# Design review of a minibinder against a DUF222 domain-containing protein

Target, a DUF222 domain-containing protein: MKLPLRELHRAESSLARFLYELSDRHRAEHEVHHVARDLAEWSREHVRDLAEAGNRYGLSLRAGAPASSGPLAPARRKVSELTGRRPEPGLLLLADLRRLHRRTAGVSLDWELLAQGAQAVKDRDLLELAQRDHPQTLRQLKWSNAMLKTLSPQVLATLSA

Starting binder: SDEEEEAEALRTADFVRRVGRRVVEEFGDPGLVTDESTAEQLRDRYPDAVRALARDHGVPVDEVVDFLTDLVLDLFEAHAAQ

Predicted starting complex, target first:
């Protein structure tokens, strides 16, 4: 159980940071700004839950995830611009939402793998944790997908013209 | 200063591109590259660069590894969109 717990803890920590950065990068998009912060809080809760569960397996996972973009956010923005990320606001938001969708889909798969492992080792507490937290990841995934469906036709049609 | 920040960002961007090229050379398909494999490459092949960035930004090495991993994978996502 150590490997699935460690991998999921890392992925949820990274997702929380990404969601805060998404919120900060798109302040003018009110839904994105506010919803991304709410979704980030869910991933922070998951990080705490995974750290606690990890203790029973001899892990020392950090219970705290970033509560904000963190000290690397300015550098991440500048470096992303230099590595070929486009500053066009519509394209940037679309790329961010595509990345969010990929990350949440991966986290969702990792929750499924954790739940299967919990069943195999008969750890009911870990299985209940996965059954409680995984639906929030599915809501993160569904939100990113809904935003992509709304925004991508408008942006892509404009650029194709 | 703004000049120092811009120079540091350029060096970091060049480093991220070099890591991305090295990863493609070793795995042959960027679609097979994972967060874990990229992070492992950064720790194993570039420990001095990772530690230097951690010192420059005043953050733990693990945060720098995550930072660089995300940037490298972003290159592959942008590349795959073409």
């Amino acid at each position: 159980m150590k490997l699935p717990l460690r991998e999921l803890h890392r992925a949820e920590s990274s997702l929380a940071r990404f969601l805060y950065e998404l919120s900060d990068r798109h302040r003018a998009e009110h839904e994105v700004h506010h919803v991304a912060r709410d979704l980030a809080e869910w991933s922070r809760e998951h990080v705490r839950d995974l750290a606690e569960a990890g203790n029973r397996y001899g892990l020392s996972l950090r219970a705290g995830a970033p509560a904000s973009s963190g000290p690397l956010a300015p550098a991440r923005r500048k470096v992303s611009e230099l590595t070929g990320r486009r500053p066009e606001p519509g394209l940037l938001l679309l790329a961010d939402l595509r990345r969010l969708h990929r990350r949440t889909a991966g986290v969702s798969l990792d929750w499924e793998l954790l739940a299967q492992g919990a069943q195999a080792v008969k750890d009911r507490d870990l299985l209940e944790l996965a059954q409680r937290d995984h639906p929030q990841t599915l809501r993160q995934l569904k939100w990113s997908n809904a935003m992509l469906k709304t925004l991508s036709p408008q942006v892509l049609a404009t650029l194709s013209a | 200063s703004d000049e120092e920040e811009e120079a540091e960002a350029l060096r970091t961007a060049d480093f991220v591109r070099r890591v991305g090229r090295r990863v493609v050379e070793e795995f042959g398909d960027p679609g097979l590259v994972t967060d874990e494999s990229t992070a492992e490459q950064l720790r194993d092949r570039y420990p001095d660069a990772v530690r230097a960035l951690a010192r420059d930004h005043g953050v733990p090495v693990d945060e720098v590894v995550d930072f660089l991993t995300d940037l490298v994978l972003d290159l592959f996502e942008a590349h795959a969109a073409q």

All structures and outcomes here were computed predictions, not laboratory measurements.

## Step 1

Mutating the starting binder from R to W at position 17, L to F at 71 and L to Y at 75 was expected to lower affinity. Originally, R17 hydrogen-bonded to the backbone of target L82, and the leucines lay against target V79, S80 and T83. The aromatics may have crowded this patch, but the variant could not be placed reliably. The starting binder remained the template.

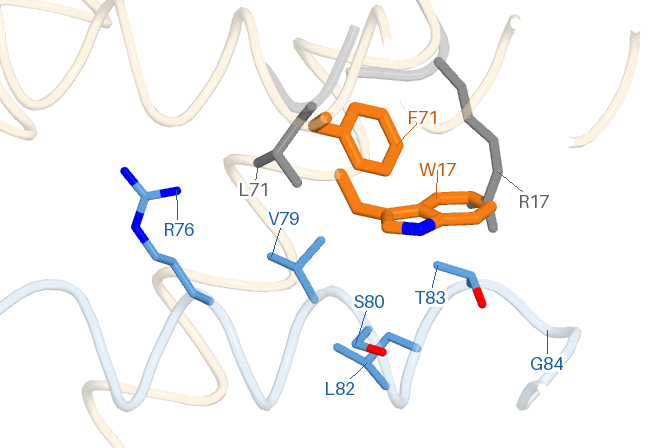
L to F at position 71 and R to W at 17, with old side chains gray, new ones orange, and target residues including V79, S80, L82 and T83 blue. Throughout, dashed lines are the polar contacts of just the one model drawn; the discussion ignores those that don't recur across predictions.

## Step 2

With E to V at position 63, F to Y at 67 and L to V at 71, predicted binding was weaker than the template's. Binder F67 had rested on target L72, A75 and R76, while E63 only grazed L72. An added hydroxyl or a shorter residue 71 could have spoiled the packing, though no dependable complex emerged to show this.

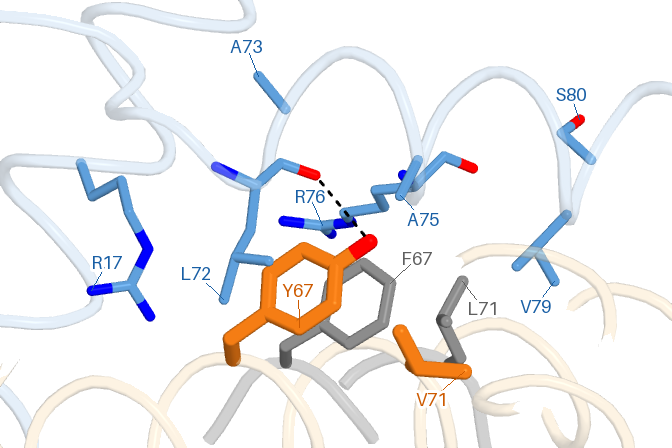
F to Y at position 67 and L to V at 71, near target L72, A75, R76 and V79.

## Step 3

After E to G at position 5, R to S at 17 and F to Y at 67, the complex was predicted to form less readily. Glycine could not keep E5's salt bridge to target K78, and Y67 again featured in a setback. With the binding geometry uncertain, no single mutation could be blamed.

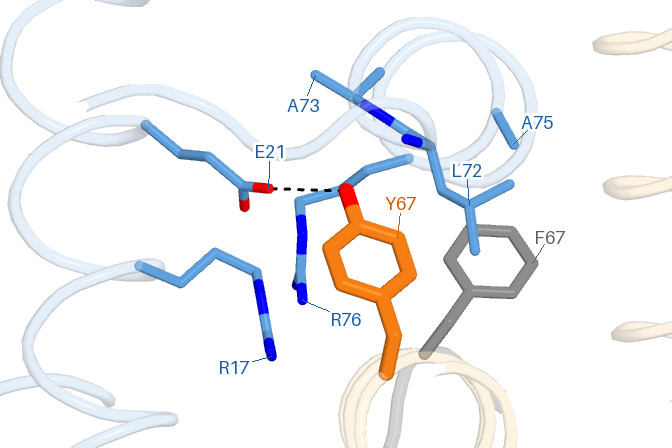
F to Y at position 67, near target L72, A75 and R76.

## Step 4

Applied to the template, E to R at position 36, V to A at 59 and V to E at 64 strongly disfavored predicted binding. Binder V59 had covered target P71 and L72, and V64 had brushed L72. Less cover and a new charge plausibly suited this nonpolar spot poorly, but the variant's placement was unresolved.

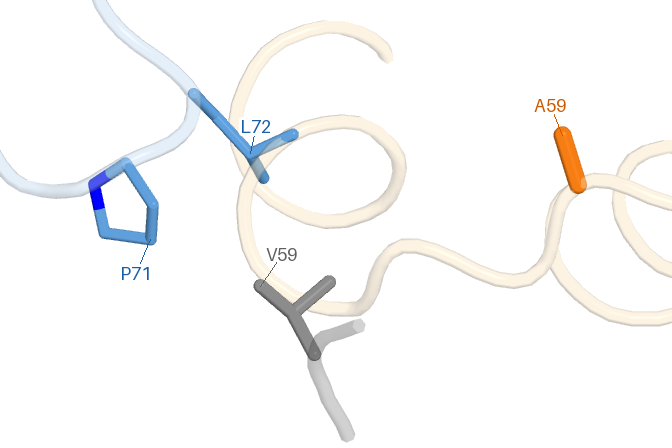
V to A at position 59, overlaid on the earlier pose beside target P71 and L72.

## Step 5

Compared with the template, the binder carrying F to L at position 27 showed essentially no change in predicted affinity. Neither residue made lasting contact with the target, which probably explained the tolerance. The mutation was not kept.

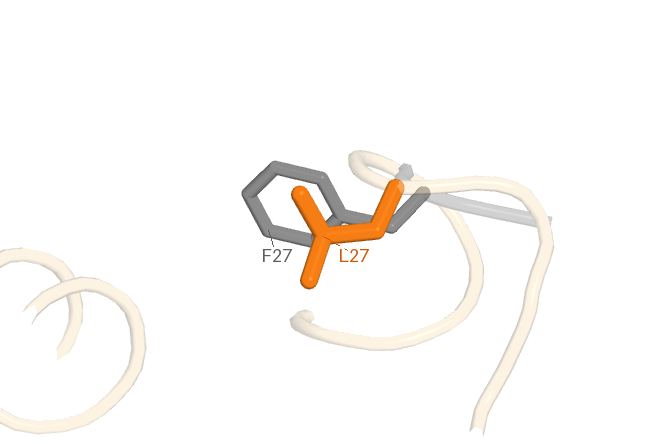
F to L at position 27, with no target residue near enough to draw.

## Step 6

With E to Q at position 36, predicted binding held. The amide removed a negative charge close to target E7, but that repulsion apparently mattered little, and the template stayed unchanged.

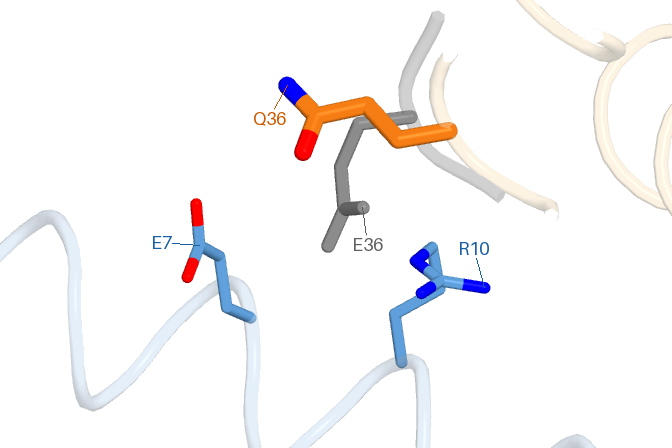
E to Q at position 36, near target E7 and R10.

## Step 7

R to T at position 17, D to W at 35 and E to D at 36 were together expected to leave affinity about intact. T17 lacked the hydrogen bond to target L82, and neither W35 nor D36 engaged the target steadily. The binder shifted, its E6 replacing E5 opposite target K78 and its A9 meeting target P74, perhaps in compensation. These mutations were set aside.

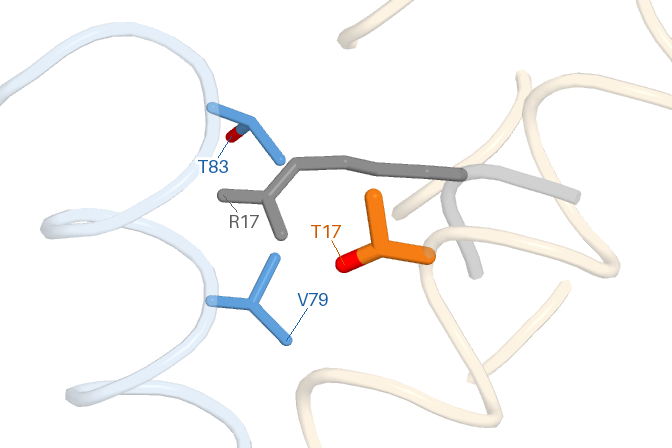
R to T at position 17, near target V79 and T83.

## Step 8

In the variant with H to L at position 57, modelled binding was about as strong as in the template. Both side chains leaned on target L72, suggesting that this contact did not need histidine's polar ring. The template retained H57.

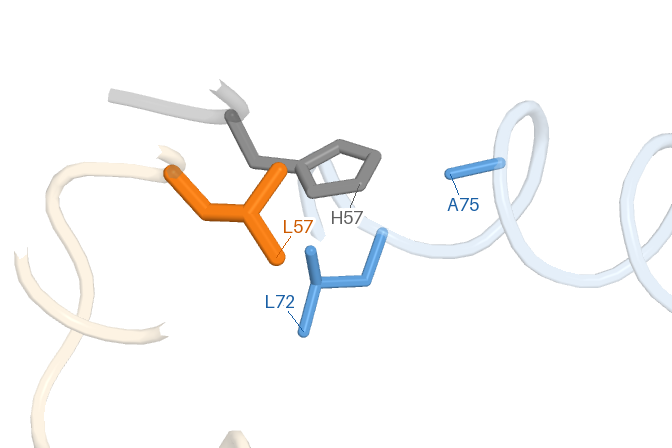
H to L at position 57, near target L72 and A75.

## Step 9

After A to S at position 9, the complex was predicted to form about as readily. Both small residues merely skimmed target K78, V79 and L82, so the hydroxyl seemed to add nothing. Alanine stayed.

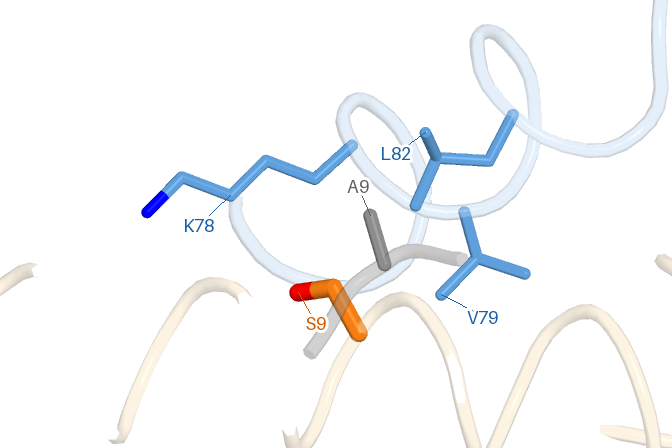
A to S at position 9, near target K78, V79 and L82.

## Step 10

Applied to the template, D to N at position 74 strongly favored predicted binding, and this variant became the template. D74 had formed a salt bridge with target R99, whereas N74 only brushed target R25, L92 and R99. Binder D35 now paired with R99 and lay against target R103. Binder D66 traded its bridge to target R10 for a hydrogen bond to S14, and binder D70 lost its bridge to R103.

Removing a charge from an acid-rich helix may have let the remaining carboxylates find better partners. The lost salt bridge, viewed alone, would have been a misleading guide.

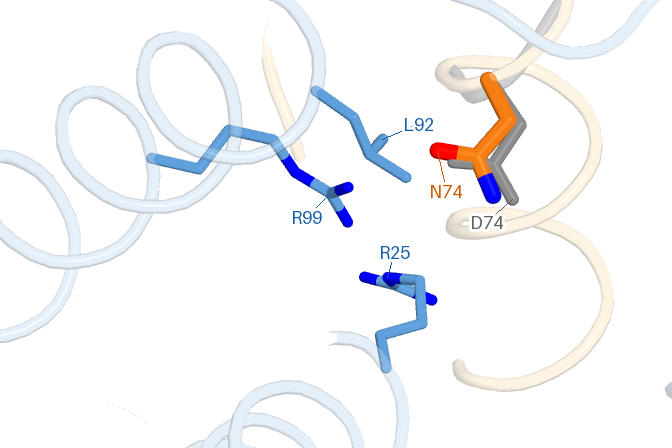
D to N at position 74, near target R25, L92 and R99.

## Step 11

Compared with the new template, the binder carrying R to V at position 17 showed a loss of predicted affinity. Valine touched target V79 but gave up arginine's hydrogen bond to the L82 backbone and its contact with T83. Arginine's reach probably helped here, although threonine had been tolerated alongside other mutations on the earlier template.

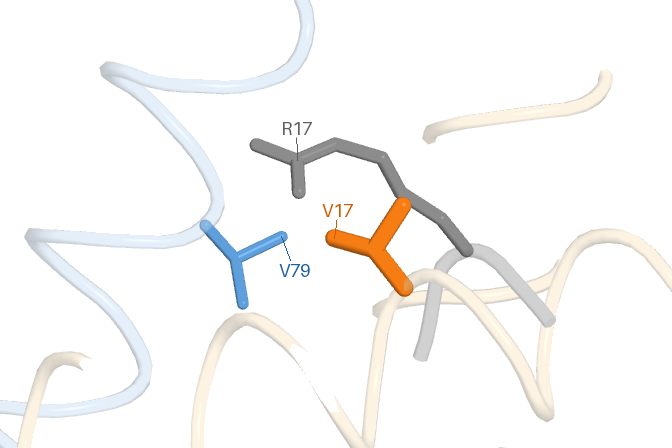
R to V at position 17, near target V79.

## Step 12

With D to E at position 70, E to K at 77 and Q to M at 82, predicted binding worsened sharply. Binder D70 had bridged target R25, R76 and R99, but the longer glutamate kept only the R76 bridge. K77 brought positive charge near R99, and M82 had no stable contact. Poorer charge matching was a likely cause, though the mutations were not separated.

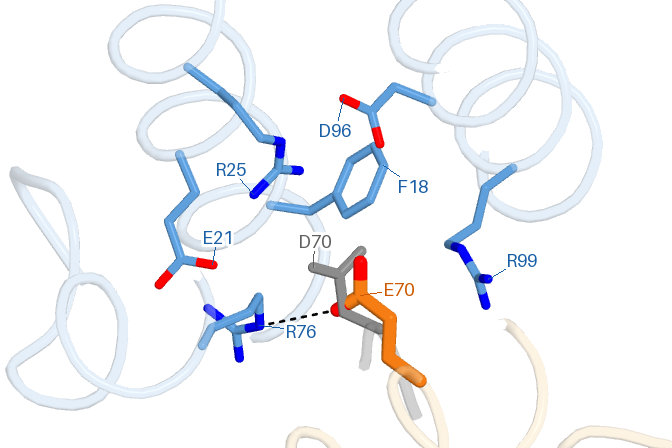
D to E at position 70, near target R25, R76, D96 and R99.

## Step 13

L to I at position 71 was expected to lower affinity. Leucine had contacted target V79 and S80, while isoleucine kept only V79. Binder A13 and V16 also lost their respective contacts with target L82 and T83. Since the two residues are isomers, shape appeared to matter, with branching near the backbone fitting less well.

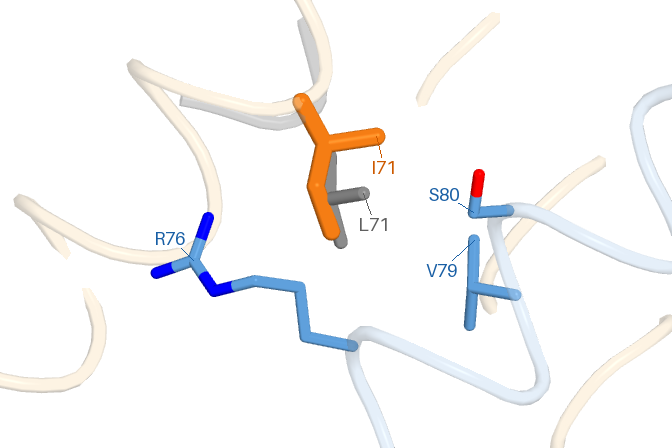
L to I at position 71, near target R76, V79 and S80.

## Step 14

In the variant with H to V at position 57, F to E at 67 and E to I at 77, modelled binding was far weaker than the template's. V57 kept little contact with target L72, and I77 lay against target L92 and A95. E67 gained salt bridges to target R17 and R76 but lost phenylalanine's packing against A75 and R76, and the binder shifted. The new charge pairs apparently could not offset the combined disruption.

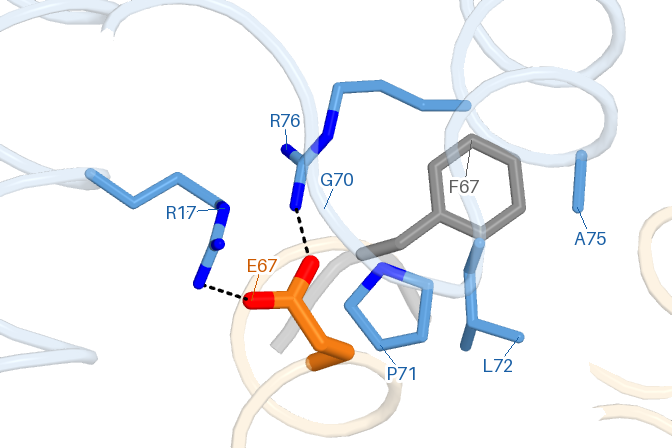
F to E at position 67, near target R17, L72, A75 and R76.

## Step 15

After R to A at position 43, the complex was predicted to form far less readily. Binder R43 had sat near the like-charged target R10, yet removing it left no trustworthy bound arrangement. The contacts did not explain this; R43 may have supported the binder's own fold.

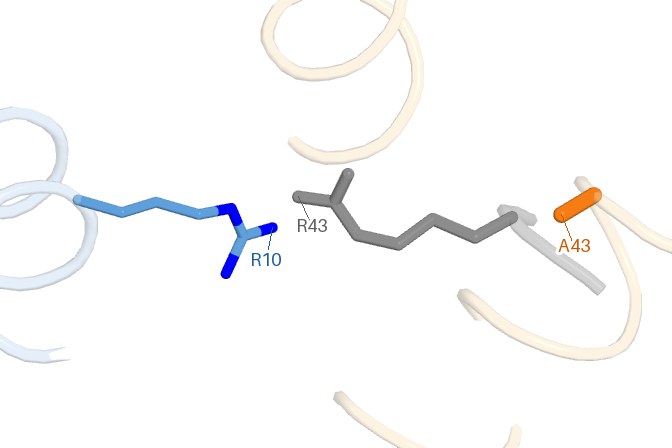
R to A at position 43, near target R10.

## Step 16

Applied to the template, F to L at position 27, L to I at 73 and F to L at 76 favored predicted binding, and all were kept. Residue 73 lay against target R99 before and after, while 27 and 76 made no consistent target contact. Binder E77 left target P87, and E6 replaced E5 at target K78, a swap also seen in weaker variants. Subtle repacking of the binder was possible, but the contacts gave no clear cause and no single mutation could be credited.

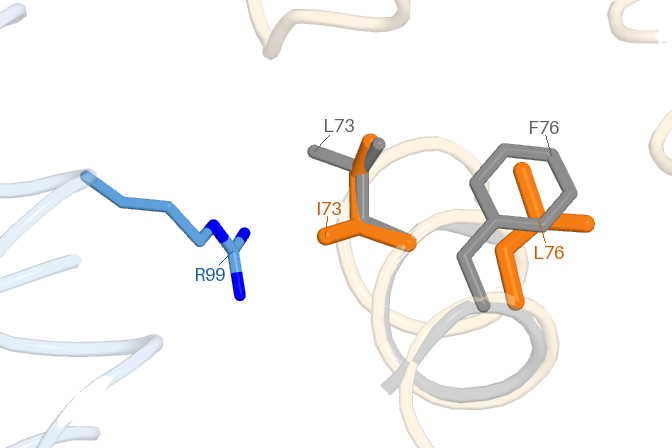
L to I at position 73 and F to L at 76, with target R99.

## Final design

The best design came from step 16 and was predicted to bind far better than the start. Its new residues were L27, I73, N74 and L76.

Final binder: SDEEEEAEALRTADFVRRVGRRVVEELGDPGLVTDESTAEQLRDRYPDAVRALARDHGVPVDEVVDFLTDLVINLLEAHAAQ

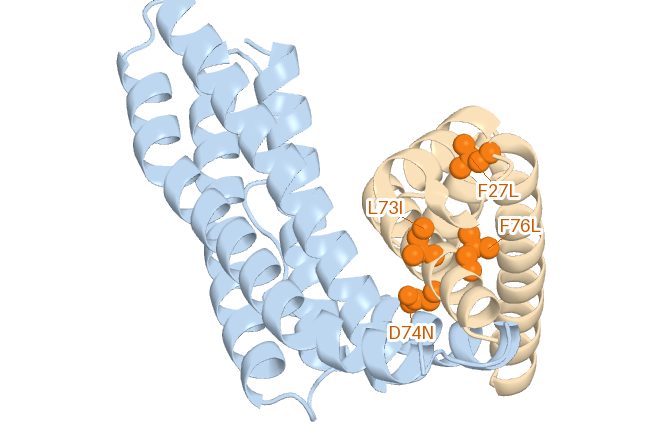
The final complex, with the target pale blue, the binder pale orange and side chains differing from the start as orange spheres.

## What the predictions favored

The predictions favored nonpolar cover along target P71 to T83. Binder V59 and F67 met the L72 end, L71 met V79 and S80, and L10, A13, V16 and L75 covered L82 and T83. Leucine was preferred to isoleucine at 71, and arginine to valine at 17. Every variant replacing F67 fared worse, though each carried other mutations. Positions 9, 36 and 57 tolerated the single substitutions tried.

Against the target's arginines, the favored binder had aspartates at 35, 66 and 70 but neutral asparagine at 74, the clearest single gain. The predictions argued against trimming binder R43 and, less directly, against lengthening D70, placing positive charge at 77, or adding charge or bulky aromatics to the nonpolar face.